# Nanobody variants against a DUF4240 domain-containing protein

Target, a DUF4240 domain-containing protein from Actinomycetes: MTEDEFWALLETCRPSAPDPEADHLAPALTDHLAEGPVPAVTGFAEQLSQALYRLDRREFGEELSADEFLYTRAAVVAAGRAEYERALADPARFRRYAAEYVWAEALLYVPDQAYERLTGETWDRATAHSYESYSHTEGWADVPEEQAAPTDGRADAPESGSDRRPPAPRR

Starting nanobody, numbered sequentially along its chain: QVQLVESGGGLVRTGGSLRLSCAASGSITRIHRAKWYRQAPGLQREWIATIYSFGGTKYASSVEGRFTGSRENEETVYLYLNNLEPEDTAVYYCEVFDPRRFESYWGQGTQVTVSS

Modelled complex:
Amino acid sequence: MTEDEFWALLETCRPSAPDPEADHLAPALTDHLAEGPVPAVTGFAEQLSQALYRLDRREFGEELSADEFLYTRAAVVAAGRAEYERALADPARFRRYAAEYVWAEALLYVPDQAYERLTGETWDRATAHSYESYSHTEGWADVPEEQAAPTDGRADAPESGSDRRPPAPRR
Amino acid sequence: QVQLVESGGGLVRTGGSLRLSCAASGSITRIHRAKWYRQAPGLQREWIATIYSFGGTKYASSVEGRFTGSRENEETVYLYLNNLEPEDTAVYYCEVFDPRRFESYWGQGTQVTVSS
Repeated sequence: MTEDEFWALLETCRPSAPDPEADHLAPALTDHLAEGPVPAVTGFAEQLSQALYRLDRREFGEELSADEFLYTRAAVVAAGRAEYERALADPARFRRYAAEYVWAEALLYVPDQAYERLTGETWDRATAHSYESYSHTEGWADVPEEQAAPTDGRADAPESGSDRRPPAPRR
Repeated sequence: QVQLVESGGGLVRTGGSLRLSCAASGSITRIHRAKWYRQAPGLQREWIATIYSFGGTKYASSVEGRFTGSRENEETVYLYLNNLEPEDTAVYYCEVFDPRRFESYWGQGTQVTVSS
């Protein structure tokens, strides 16, 4: 699945009514992907992980817990390509999703549910990039006033431990 | 089977307060989004509040400012009913959405009776 096909599929499955948490989008995507083939499911998961990974940066997630940041990133993806690109270019626009507590956890389960429907088996797979917050080390490095190579030690900013939400899709 | 258990209903006088609870048990490991409904005798079930997994809330205009939803933890949500009126007499239901399975589950309801 190409990047263009990923975004086109999201648009095709978009409900006509407002759906900021992907409550209708997620099952619609799952129904479509569950018709097969399996490479469409794995390709969707790959594109989703890349979209989440591009947002996994300090300027977007600095004040958020790991789970809150993941679910907020999913909401920006669920909003569609145009909104995703605007939020990616403008941290203030991303922060609106965080400030309004817009979470699209359901989107994160789409590949696993589609895979299970197609094959009857739980998906045991990896994408090229982790969904997990803070896994994009270059996005969390300290950057001096001059543009420098990524510095060691800042990408591991730990969650405070007060939010105990399960990680996305593998539970 | 998932079970939701609503509790905290009872008989109160006009102007009184109650706290309703919705607790998940069985195969649900957490409550994500929860909704509160009520059904008075002879009427249709009415949506009254939503408590989002992230802590945000929304209310029907009939209860806004009097009712407050909150989350105690991943397995329990509350609905605080304040300044109760006889018109609030109903069975109160909790509906929980599980985004991992795209399924909704309902409780059995808890009776609230407001006397004048």

All structures and binding changes here are computed predictions, and none was confirmed by measurement.

## Variant 1

Is the nanobody's G56->Y variant likely to gain or lose affinity?

Prediction: Likely to lose affinity. G56, in CDR2, makes no lasting target contact, and tyrosine leaves the binding pose uncertain. The loop may need glycine's flexibility or small size.

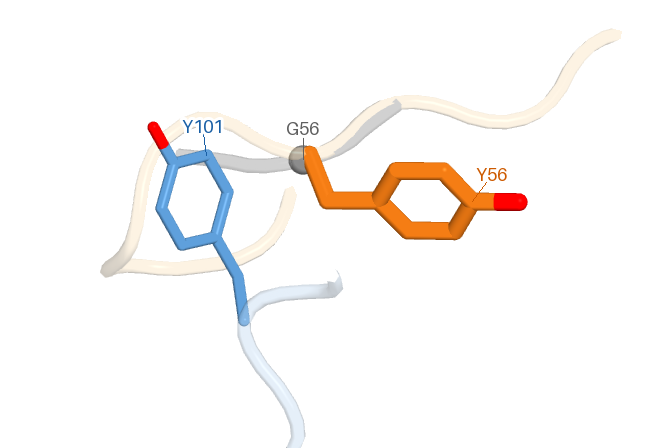
G56->Y is overlaid on the earlier pose near target Y101, with the old side chain gray, the new one orange and target residues blue. Only one of the repeated predictions is pictured each time, with dashes for its possible hydrogen bonds; a bond that most other predictions lack is treated as absent in the text.

## Variant 2

Might the R100->H variant be expected to bind more poorly?

Prediction: Yes, poorer binding is expected. In CDR3, R100 rests against target Y109 and hydrogen-bonds through its backbone to target Q113. Histidine gives no reliable pose, perhaps because its flat ring fits Y109 less well.

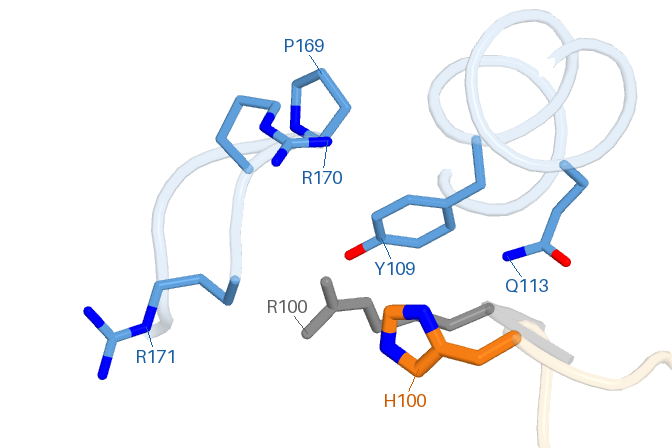
R100->H is overlaid on the earlier pose near target Y109 and Q113.

## Variant 3

Does binding survive R101->S and F102->L intact?

Prediction: No, it should weaken greatly. In CDR3, R101 forms a salt bridge with target E116, while F102 lies against target A26, P27, T30, A106 and Q113. The mutations remove a charge and an aromatic ring together, and the pose becomes uncertain.

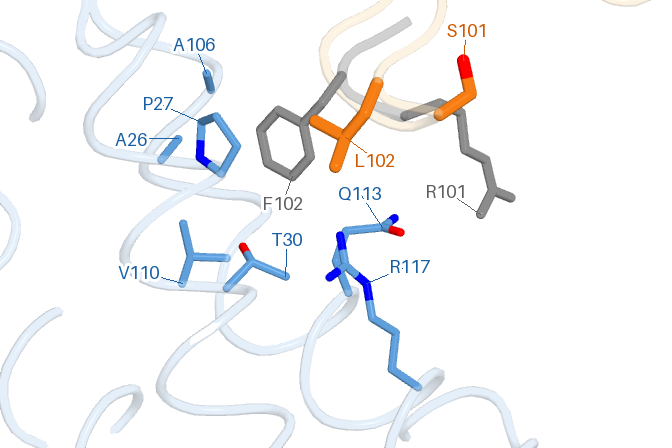
R101->S and F102->L are overlaid on the earlier pose near target P27, A106, Q113 and R117.

## Variant 4

Assess whether F102->L alone is likely to gain or lose affinity.

Prediction: Likely to lose affinity. Leucine is hydrophobic but probably cannot cover the helical patch around target P27 and A106 as phenylalanine does. The loss is smaller than in variant 3, suggesting that R101->S added a cost there.

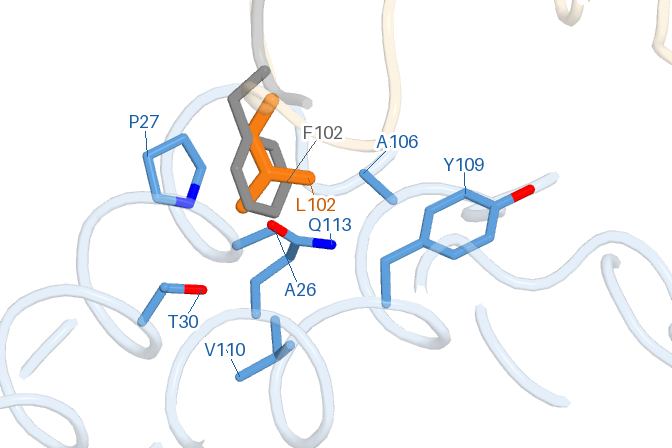
F102->L is shown with target A26, P27, T30 and A106.

## Variant 5

Might the H32->Y variant be expected to bind more poorly?

Prediction: No; it should bind better. H32, in CDR1, only grazes target E105, whereas tyrosine brushes both E105 and Y109, and the pose shifts. Such light contacts hardly explain the gain, which may come from the repositioning. H32->Y is carried forward in the best design so far.

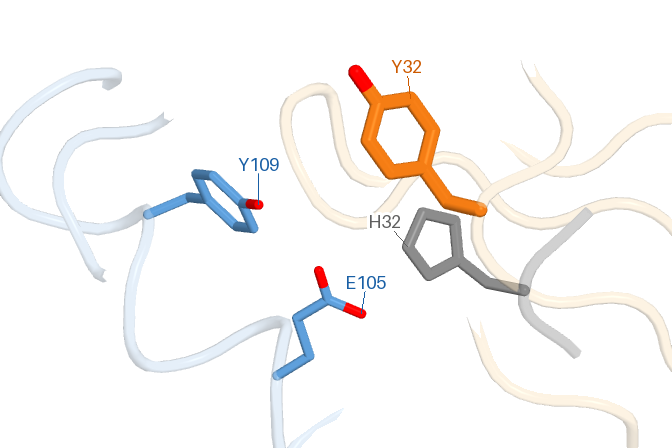
H32->Y is shown with target E105 and Y109.

## Variant 6

With Y32 in place, does binding survive G56->Y intact?

Prediction: No, it is expected to weaken sharply. G56 now lightly touches target W103, and tyrosine again leaves the pose unresolved. A bulky ring may crowd this close approach.

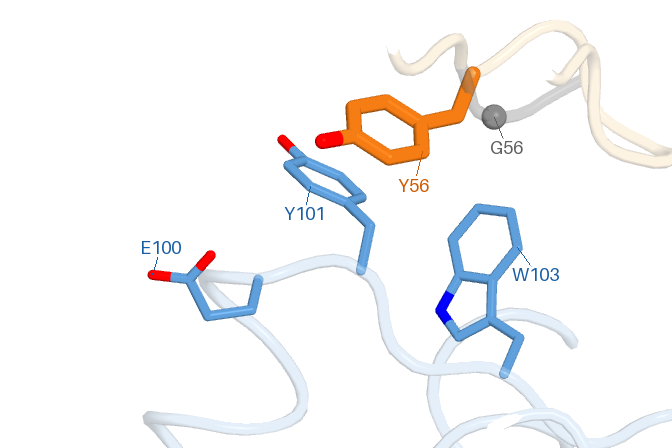
G56->Y is shown with target E100, Y101 and W103.

## Variant 7

Is F102->L likely to gain or lose affinity in the Y32 design?

Prediction: Likely to lose much affinity. In the shifted pose, F102 reaches target Y109 and V110 as well as its earlier partners. Leucine yields no dependable pose, consistent with a largely nonpolar site that needs a broad ring.

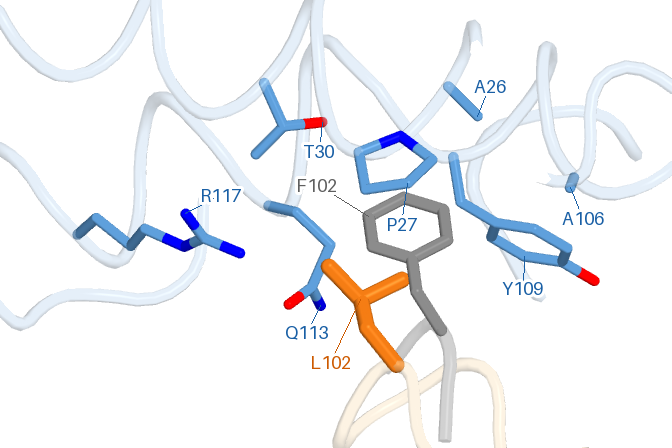
F102->L is overlaid on the earlier pose near target P27, A106 and Y109.

## Variant 8

Might the R100->L variant be expected to bind more poorly?

Prediction: Yes, much poorer binding is expected. Arginine's contacts with target Y109 and Q113 give way to an uncertain pose. Leucine retains the backbone groups needed for the hydrogen bond, so its branched shape may be the obstacle.

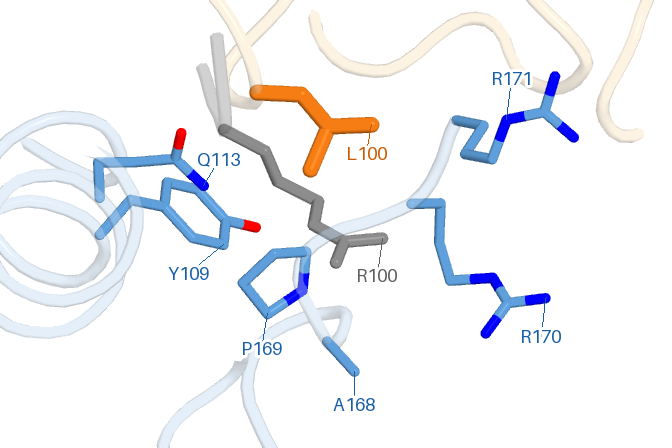
R100->L is shown with target Y109 and Q113.

## Variant 9

Does binding survive G56->Y, R100->P and F102->L intact?

Prediction: No, it should weaken greatly. The original residues meet target W103, Y109 and the P27 patch, respectively, and the variant cannot be placed reliably. G56->Y and F102->L are each unfavorable alone, so this says little about proline.

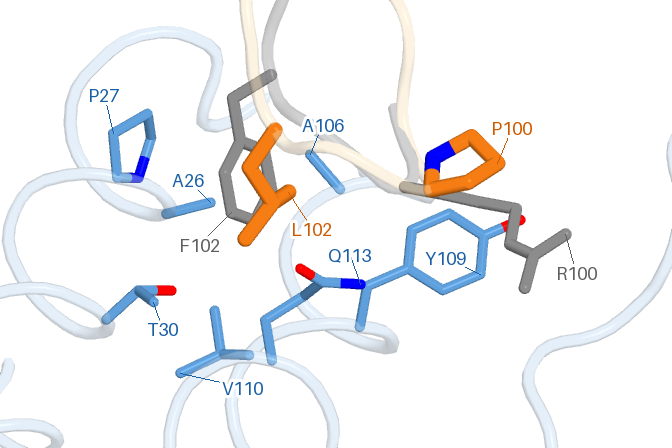
R100->P and F102->L are shown with target P27, A106, Y109 and Q113.

## Variant 10

Assess whether combining Y32->F, F54->I and F102->L is likely to gain or lose affinity.

Prediction: Likely to lose much affinity. Y32 loses its hydroxyl, F54 in CDR2 loses the ring that sits against target E68, Y71 and W103, and no clear pose emerges. F102->L could account for the drop, leaving the other effects unknown.

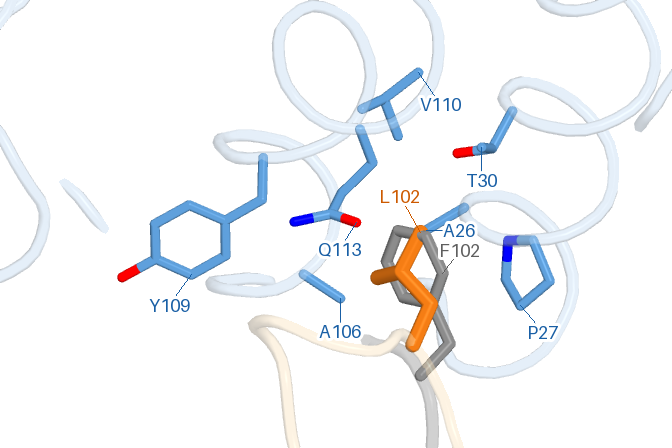
F102->L is shown with target A26, P27, A106 and V110.

## Variant 11

Might the variant with Y52->D, T57->V and F102->R be expected to bind more poorly?

Prediction: Yes, far poorer binding is expected. In CDR2, Y52 hydrogen-bonds to target E21 and leans on W103, while T57 skims target Y101 and W103. The new pose is uncertain. Aspartate may repel E21, and arginine brings charge into F102's largely nonpolar site, but no mutation is isolated.

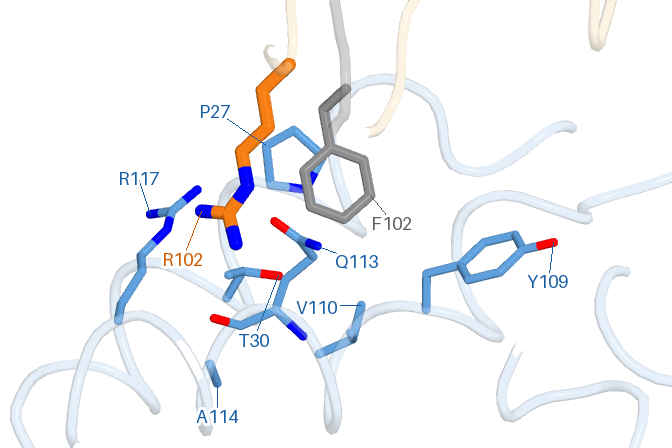
F102->R is overlaid on the earlier pose near target P27, V110 and R117.

## Variant 12

Does binding survive Y52->H and R100->P intact?

Prediction: Yes, and it should improve. H52 gives up tyrosine's hydrogen bond to target E21 for one to E105, and nestles against target Y71 and W103. Its small polar ring plausibly suits this mix of aromatic and acidic neighbors.

P100 keeps the contact with target Y109 and the backbone bond to Q113, so arginine's charge appears dispensable. Elsewhere, nanobody F97 gains contact with target D23. Neither mutation can be credited alone, and both enter the best design so far.

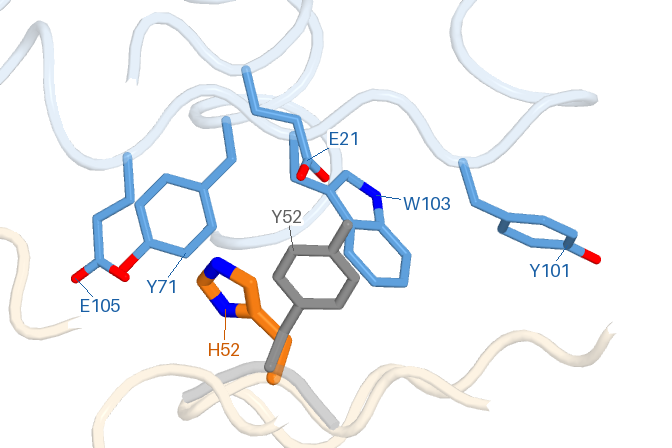
Y52->H is shown with target E21, Y71, W103 and E105.

## Variant 13

Is the variant with F54->Y and F97->V likely to gain or lose affinity?

Prediction: Likely to lose much affinity. F54 sits against target D67, E68, Y71 and W103, and F97 in CDR3 against target D23 and A106. The pose becomes unreliable. The added hydroxyl may not fit, or valine may be too short; either could be responsible.

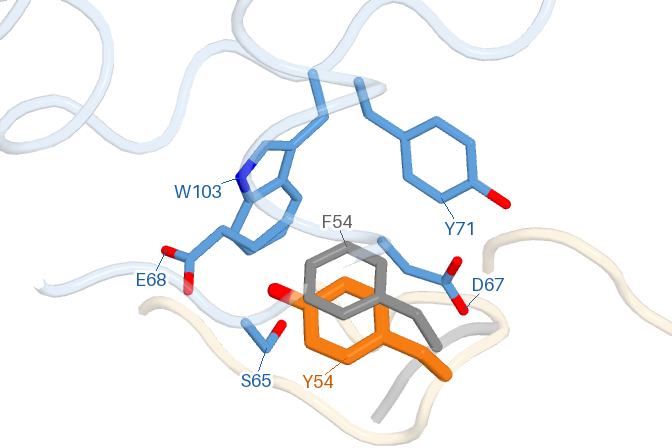
F54->Y is overlaid on the earlier pose near target D67, E68, Y71 and W103.

## Variant 14

Might the variant with T29->D, R30->F and P100->R be expected to bind more poorly?

Prediction: No; it should bind better. CDR1 positions 29 and 30 make no stable target contact before or after, and R100 meets target Y109 and Q113 as proline does. The contacts do not explain the gain. All three mutations join the best design so far.

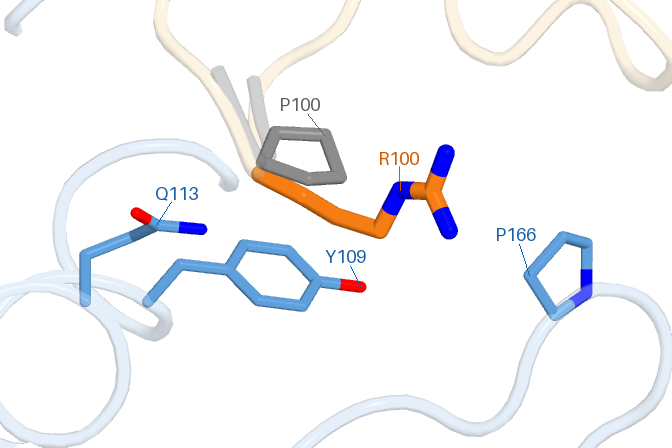
P100->R is shown with target Y109, Q113 and P166.

## Variant 15

Does binding survive S53->Q and F102->V intact?

Prediction: No, it is expected to weaken severely. S53, in CDR2, only brushes target E105, whereas F102 fills the patch around target P27 and A106. No trustworthy pose remains. Valine probably covers too little of that patch, although the longer glutamine may also interfere.

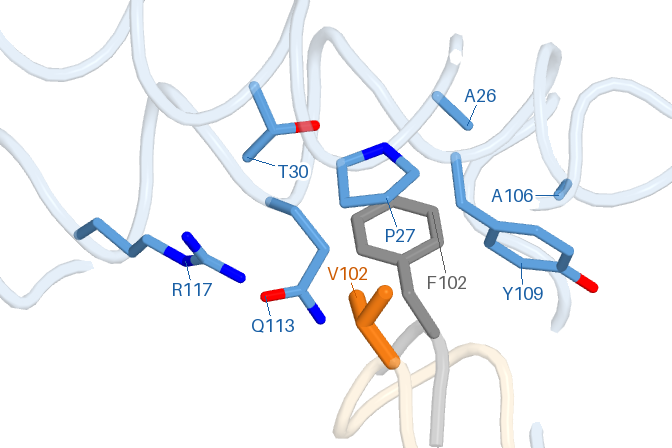
F102->V is overlaid on the earlier pose near target P27, A106 and Y109.

## The resulting design

Variant 14 is the best overall: QVQLVESGGGLVRTGGSLRLSCAASGSIDFIYRAKWYRQAPGLQREWIATIHSFGGTKYASSVEGRFTGSRENEETVYLYLNNLEPEDTAVYYCEVFDPRRFESYWGQGTQVTVSS

It differs from the start by T29->D, R30->F, H32->Y and Y52->H, with position 100 back to arginine. It is predicted to bind far better than the start, and its modelled interface is well defined.

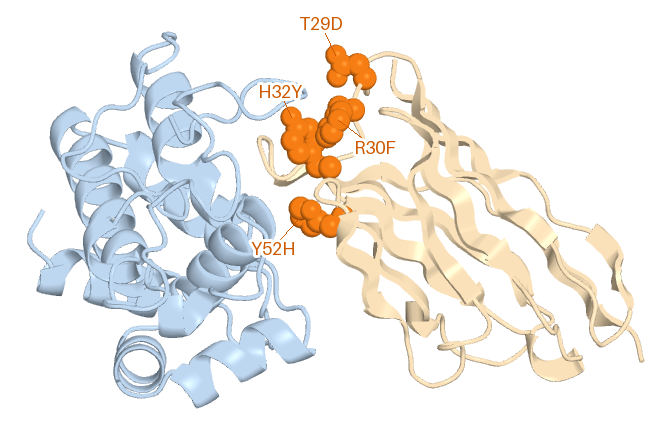
The final complex shows the target in pale blue, the nanobody in pale orange and side chains that differ from the start as orange spheres.

## What this target wants from a binder

In CDR3, the predictions favor phenylalanine at 102, spanning target A26, P27, T30, A106, Y109, V110 and Q113. Beside it, P99 meets target E105, A106 and Y109, and F97 meets target D23 and A106. Arginine or proline at 100 maintains the contact with target Y109 and the backbone bond to Q113.

In CDR2, the favored design has a small hydrogen-bonding ring, H52, facing target E105, with F54 against target Y71 and W103, and K58 against target Y101. In CDR1, tyrosine is favored over histidine at 32. The positive R33 pairs with target E21 and D23, and K35 with E21, though neither nanobody residue was varied.

The predictions argue against leucine at 102, tyrosine at 56, and histidine or leucine at 100. Valine or arginine at 102, serine at 101, and replacements for F54 or F97 also warrant caution, although they appear only in combinations.